Fitting a nanobody to a carrier domain

The surface covered here is a patch of helices and adjoining loops, part hydrophobic and part charged, on a carrier domain-containing protein from Actinomycetes. The binder is a nanobody. All structures and outcomes come from computer prediction, and real binding may differ.

Target: MTPTQARRAEVNDAVKRIVALESRLSLAPHEIPDAEPLNGDLLKVNSLGFLGMLVRLEDELDVTLPDDLFTGRTFHTVADLTGVVLLAVGEQS

Starting nanobody: QVQLQESGGGLVQAGGSLRLSCAASGSIDDDTPVGWYRQAPGKQREFVAISVGKKKKSAGSVKGRFTISRDNAKNTVYLQMNSLEPEDTAVYYCNVDINSEEYWGQGTQVTVSA

A model of the two together, with the target as the first chain:
Amino acid sequence: MTPTQARRAEVNDAVKRIVALESRLSLAPHEIPDAEPLNGDLLKVNSLGFLGMLVRLEDELDVTLPDDLFTGRTFHTVADLTGVVLLAVGEQS
Amino acid sequence: QVQLQESGGGLVQAGGSLRLSCAASGSIDDDTPVGWYRQAPGKQREFVAISVGKKKKSAGSVKGRFTISRDNAKNTVYLQMNSLEPEDTAVYYCNVDINSEEYWGQGTQVTVSA
Repeated sequence: MTPTQARRAEVNDAVKRIVALESRLSLAPHEIPDAEPLNGDLLKVNSLGFLGMLVRLEDELDVTLPDDLFTGRTFHTVADLTGVVLLAVGEQS
Repeated sequence: QVQLQESGGGLVQAGGSLRLSCAASGSIDDDTPVGWYRQAPGKQREFVAISVGKKKKSAGSVKGRFTISRDNAKNTVYLQMNSLEPEDTAVYYCNVDINSEEYWGQGTQVTVSA
């Protein structure tokens, strides 16, 4: 596994773990599909919950996420959130 | 059902301080996201601060001046507002996310005079 692939796997794992935590689910990261909606039948992430996940991700990954994520930008799936976090991690590495 | 009640708003001169309180009727724990938002007349509601776990964040426009805190034993959330400016004039709302449901208070008015 290349360093870039390892970092992507780390981010994907962190996103899924924190999404499960926010939804109060006892799921392992691999049990959450990348395409899973953040607010659907399985995951029920509301606006404040989403901001809470961003704060947890900043702390766990030791990064600063863009301010516009906190001002009302919306995401549909786990993969969408993972992608934005990956961009932020890449810009600060 | 959780009810939230904000208090501590009022009139204050620029440069002054206020501490807002938000009392929740139900239990909140460290993993419960709690937040403050504000809405000035004619503007959209905007994020001010959030606390989740042992972590917190304030919006860039209030960074260094406003600090969220919580006392879970009292089911109360606070917003310490320092170095207030007229542009901080707004209705301030607290909210919480409990079991994936978002609850809001009715708001408290903060007015900062020049």

Numbering runs sequentially along each chain, not by an antibody scheme, and residues are the binder's unless marked as the target's. Each design is made from, and compared with, the best so far, called the incumbent.

What does G35→E/D97→Q/N99→Q do to the starting design? Predicted binding is greatly reduced. Beforehand, G35 in CDR1 grazes target L48, while in CDR3 D97 hydrogen-bonds to target N46 and N99 skims target R24. Afterwards the model cannot place the binder reliably, so no new contacts can be read and no single substitution blamed.

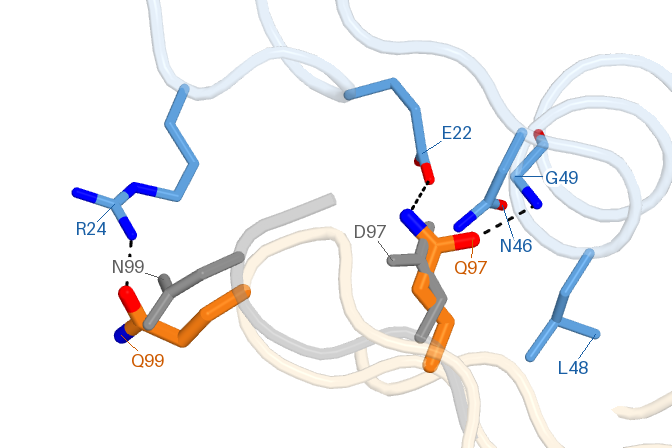
D97→Q and N99→Q near target E22, R24, N46 and L48, with old side chains gray, new ones orange and target residues blue. In every panel, a dashed line is a polar contact in that particular model; the text counts only contacts that most of the models share.

How does S100→N fare in CDR3? Predicted binding is essentially unchanged. Serine hydrogen-bonds to the backbone of target K44; asparagine bonds to that of target S23 instead. Both keep a main-chain bond to target N46, so the exchange looks even.

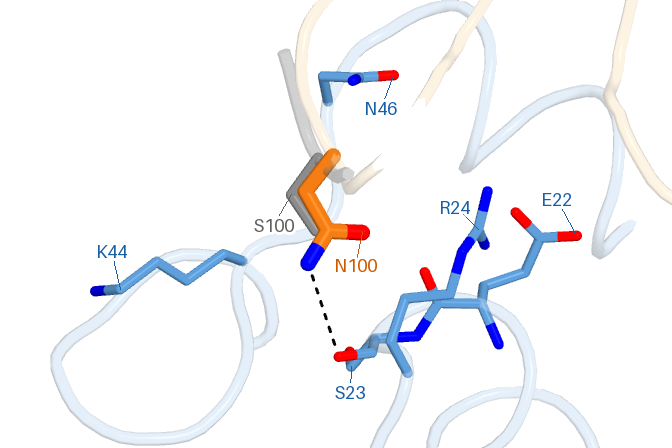
S100→N with target S23, K44 and N46.

And S100→W, at the same position? It scores below the incumbent. Tryptophan lies against target E22, S23, K44 and V45 and bonds to the E22 backbone, but the bonds to target K44 and N46 disappear. Its bulk may push the loop out of register.

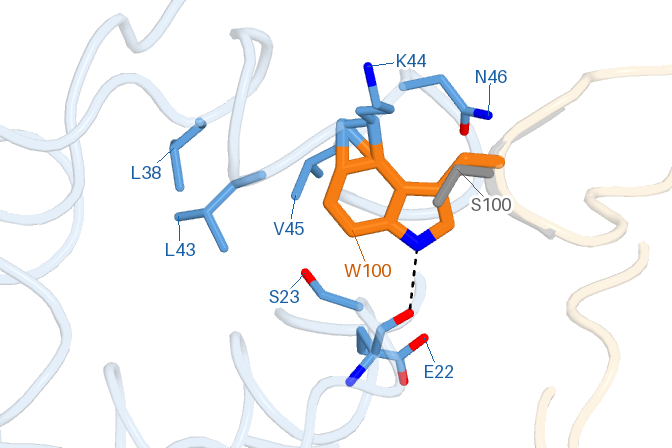
S100→W with target E22, S23, K44 and V45.

What follows from N99→S? It is predicted to be tolerated. The shorter serine, like asparagine, only brushes target R24.

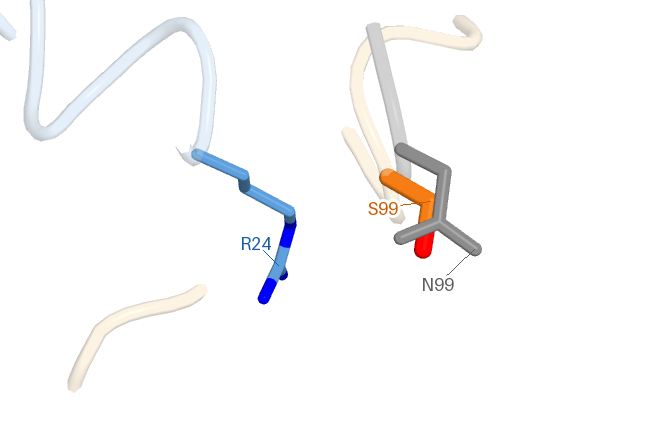
N99→S with target R24.

What about N99→Q alone? Predicted binding holds steady, and contact with target R24 remains marginal. The earlier triple's collapse therefore probably involves position 35 or 97.

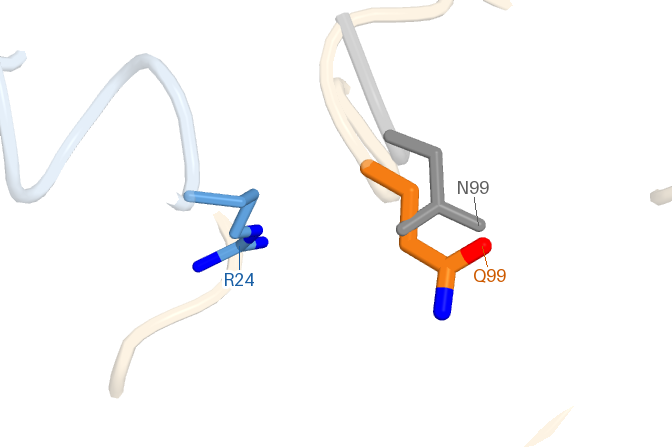
N99→Q with target R24.

How does an acid behave there, in N99→E? It scores level with the incumbent. Glutamate could in principle pair with target R24, yet hardly reaches it. Position 99 seems peripheral, and the starting design remains the incumbent.

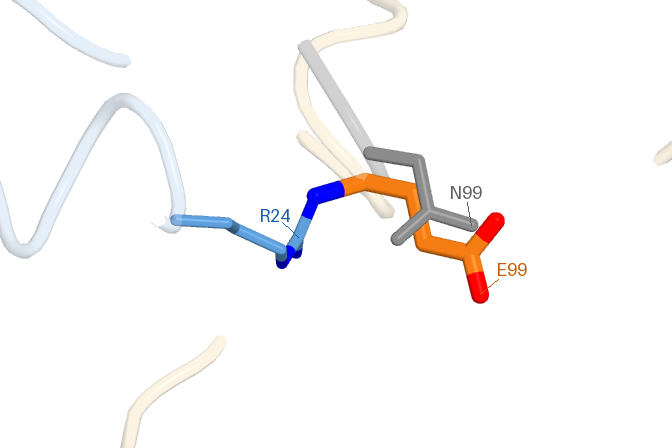
N99→E with target R24.

What happens with G53→D in CDR2? The design is predicted to bind more tightly and becomes the incumbent. Glycine offers target R56 almost nothing, whereas aspartate forms a salt bridge with it. D31 in CDR1 gives up its own bridge to that arginine, suggesting that position 53 is the better place for the charge.

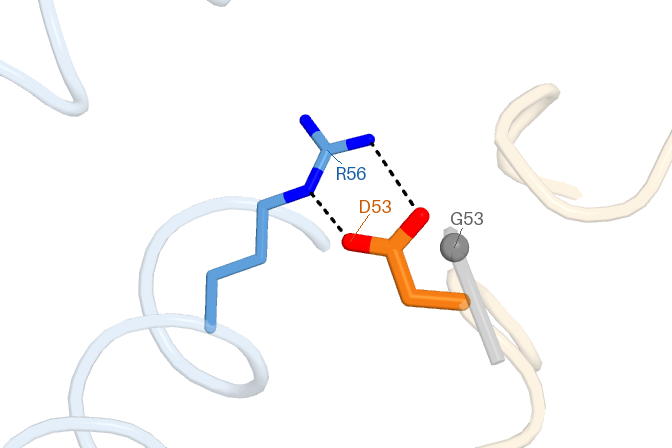
G53→D with target R56.

Where does G35→D leave predicted binding? It is reduced. Aspartate presses against target L48, which glycine only grazed, and V52 loses its packing against target R56. A carboxylate beside a leucine probably sheds water without finding a polar partner.

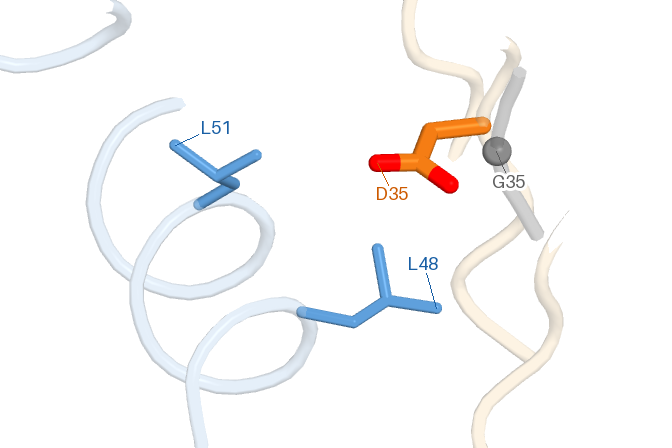
G35→D with target L48 and L51.

How does I50→V/K55→L/S100→H compare? It scores above the incumbent and replaces it. In CDR2, the smaller V50 keeps target L51 but lets go of target L48. L55 gives up lysine's salt bridge to target D59 while packing along target V55, R56 and D59. In the incumbent, S100 bonds to the target E22 backbone; histidine instead rests on target S23 and K44 and bonds to the K44 backbone, preserving the main-chain link to target N46. D31 also gains a salt bridge to target R24. Closer packing may outweigh the lost contacts, but none of the three substitutions can be credited separately.

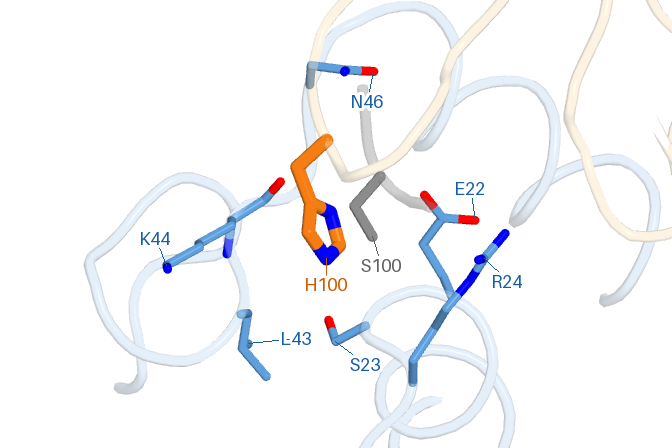
S100→H with target S23, K44 and N46.

What is the effect of V34→F in CDR1? It is predicted to be severely damaging. Neither side chain makes much contact with target L48, so the effect is probably indirect, with the ring disturbing the nanobody's own packing. V52 and L55 lose hold of target R56 and D31 of target R24, despite new contacts from Y37 and H100.

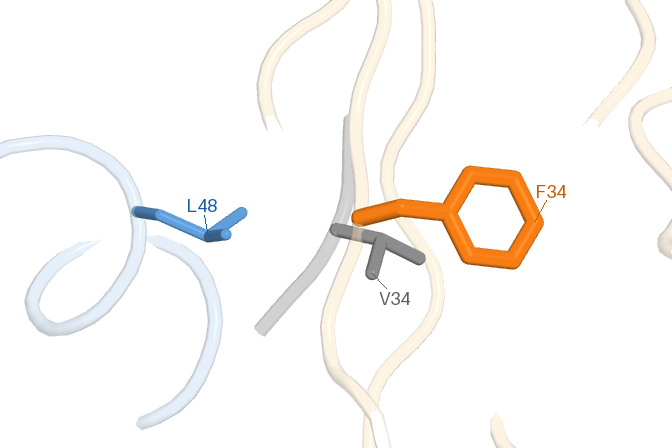
V34→F with target L48.

Does E101→L in CDR3 make a difference? Predicted binding stays about the same. Acid and leucine alike sit at the fringe of target N46, with little to gain or lose.

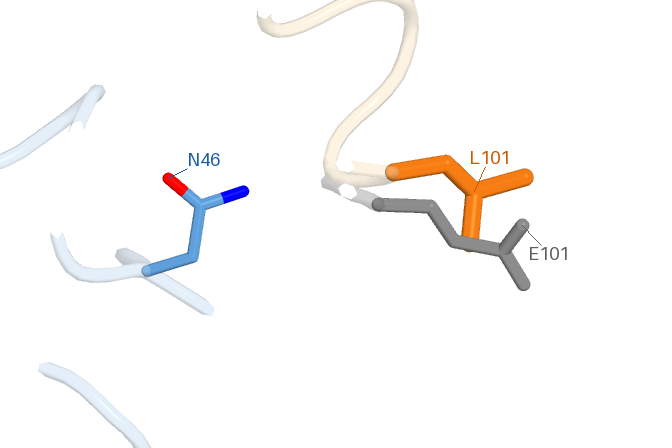
E101→L with target N46.

What comes of P33→A in CDR1? It scores alongside the incumbent. Alanine rests on target L48 as proline does, so the ring seems dispensable. D31 switches its salt bridge from target R24 to R56.

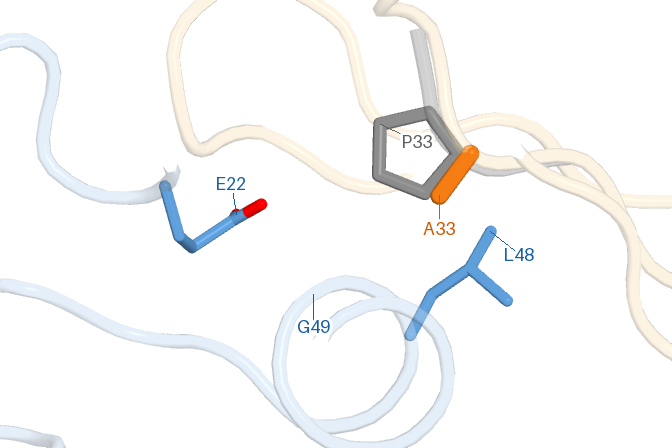
P33→A with target E22, L48 and G49.

How is G35→N/E101→D/E102→D expected to bind? Much more weakly. N35 only skims target L48 and L51, and D101 loses glutamate's faint contact with target N46. E102 in CDR3 packs against target N46 and L48 and bonds to the L48 backbone; the shorter D102 bonds to N46 instead, while D97 loses its own bond there. Either that rearrangement or the side chain added at 35 could be responsible.

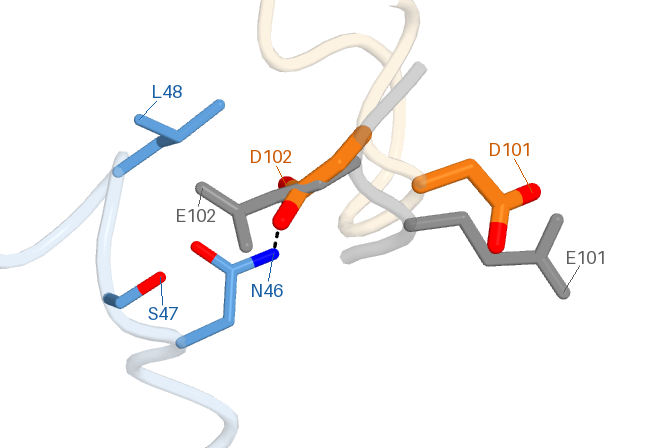
E101→D and E102→D with target N46, S47 and L48.

What does L55→V/K57→R/N95→W bring? The design is predicted to bind more weakly. Valine touches the same target residues as leucine. In CDR2, R57 retains lysine's salt bridge to target E58, adding another to target D67 and a bond to the target L65 backbone. In CDR3, W95 spreads from target L48 onto S47 and L51. However, V52 loses its packing on target V55, and E102 on target L48. Crowding by tryptophan is plausible, though these substitutions are not tested apart.

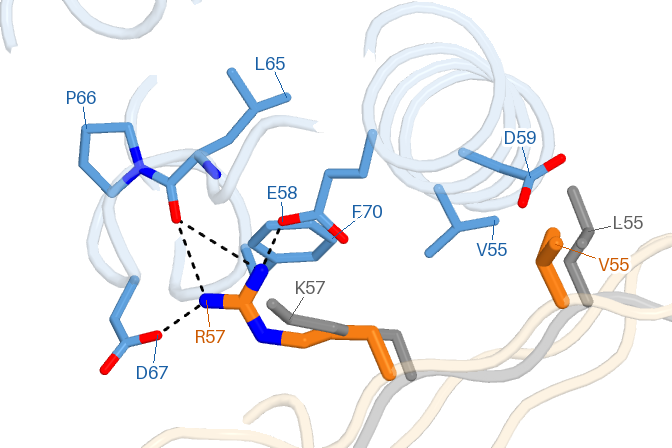
L55→V and K57→R with target V55, E58, D59, D67 and F70.

What results from D97→S? Predicted binding is improved, making this the new incumbent. Aspartate bonds to target N46 and packs against target L48, but sits near the like charge of target E22. Serine keeps both contacts and presumably relieves the repulsion. The earlier glutamine also removed the charge, but it is longer and came with other substitutions.

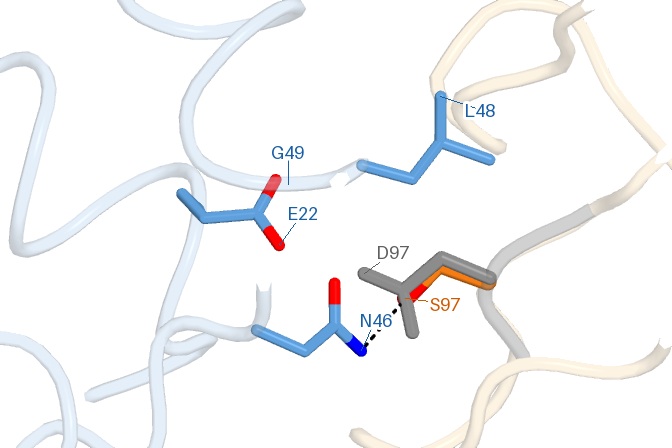
D97→S with target E22, N46 and L48.

How does P33→V perform? It is predicted to be neutral. Valine keeps target L48 and also reaches target G52. D53 loses its bridge to target R56, while D31 moves there from target R24, so gains and losses may cancel.

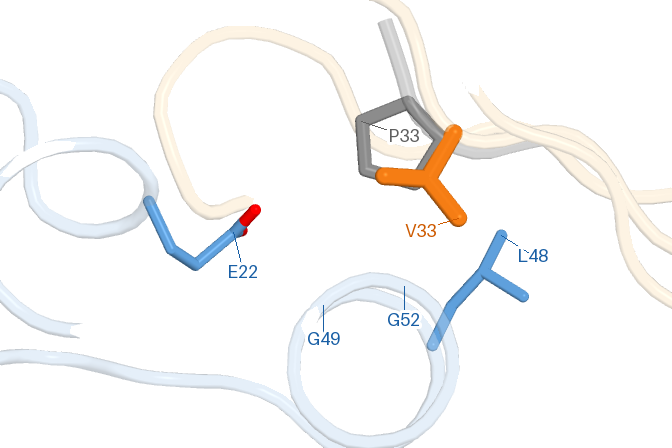
P33→V with target L48 and G52.

And K56→T in CDR2? Predicted binding hardly moves. Both side chains make only glancing contact with target V55, and N95 slips off target L48 at no evident cost. The incumbent stays.

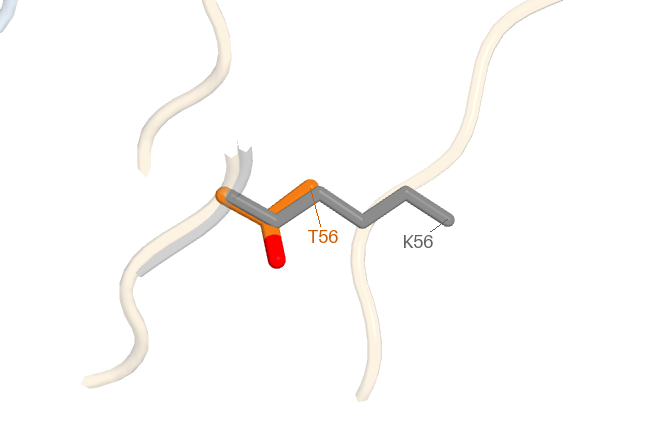
K56→T, with no target residue close enough to be drawn.

The best design overall carries I50→V/G53→D/K55→L/D97→S/S100→H. It scores far above the start, and its interface is modelled with confidence.

Best nanobody: QVQLQESGGGLVQAGGSLRLSCAASGSIDDDTPVGWYRQAPGKQREFVAVSVDKLKKSAGSVKGRFTISRDNAKNTVYLQMNSLEPEDTAVYYCNVSINHEEYWGQGTQVTVSA

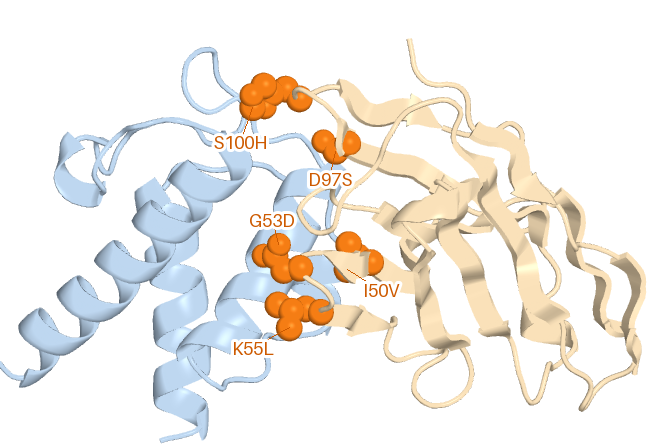
The whole final complex, with the target pale blue, the binder pale orange and side chains that differ from the start as orange spheres.

The predictions favor a binder that covers the target's hydrophobic helical face with modest side chains. P33, N95, S97 and E102 surround target L48, V50 meets target L51, framework F47 covers target L51 and F70, and V52 and L55 lie along the helix from target G52 to D59. Around this core they favor complementary charges: an acid at 53 for target R56, a base at 57 for target E58, and D31 within reach of target R24. In CDR3 they prefer a small, neutral hydrogen-bonding residue at 97, between target N46 and E22, and a polar residue at 100 that preserves the main-chain bond to target N46.

Positions 56, 99 and 101 accept the single substitutions tried, and 33 accepts small nonpolar residues. The predictions disfavor an acid at 97, large aromatics at 34 or 100, and polar or acidic replacements for G35, although only aspartate is tested there alone.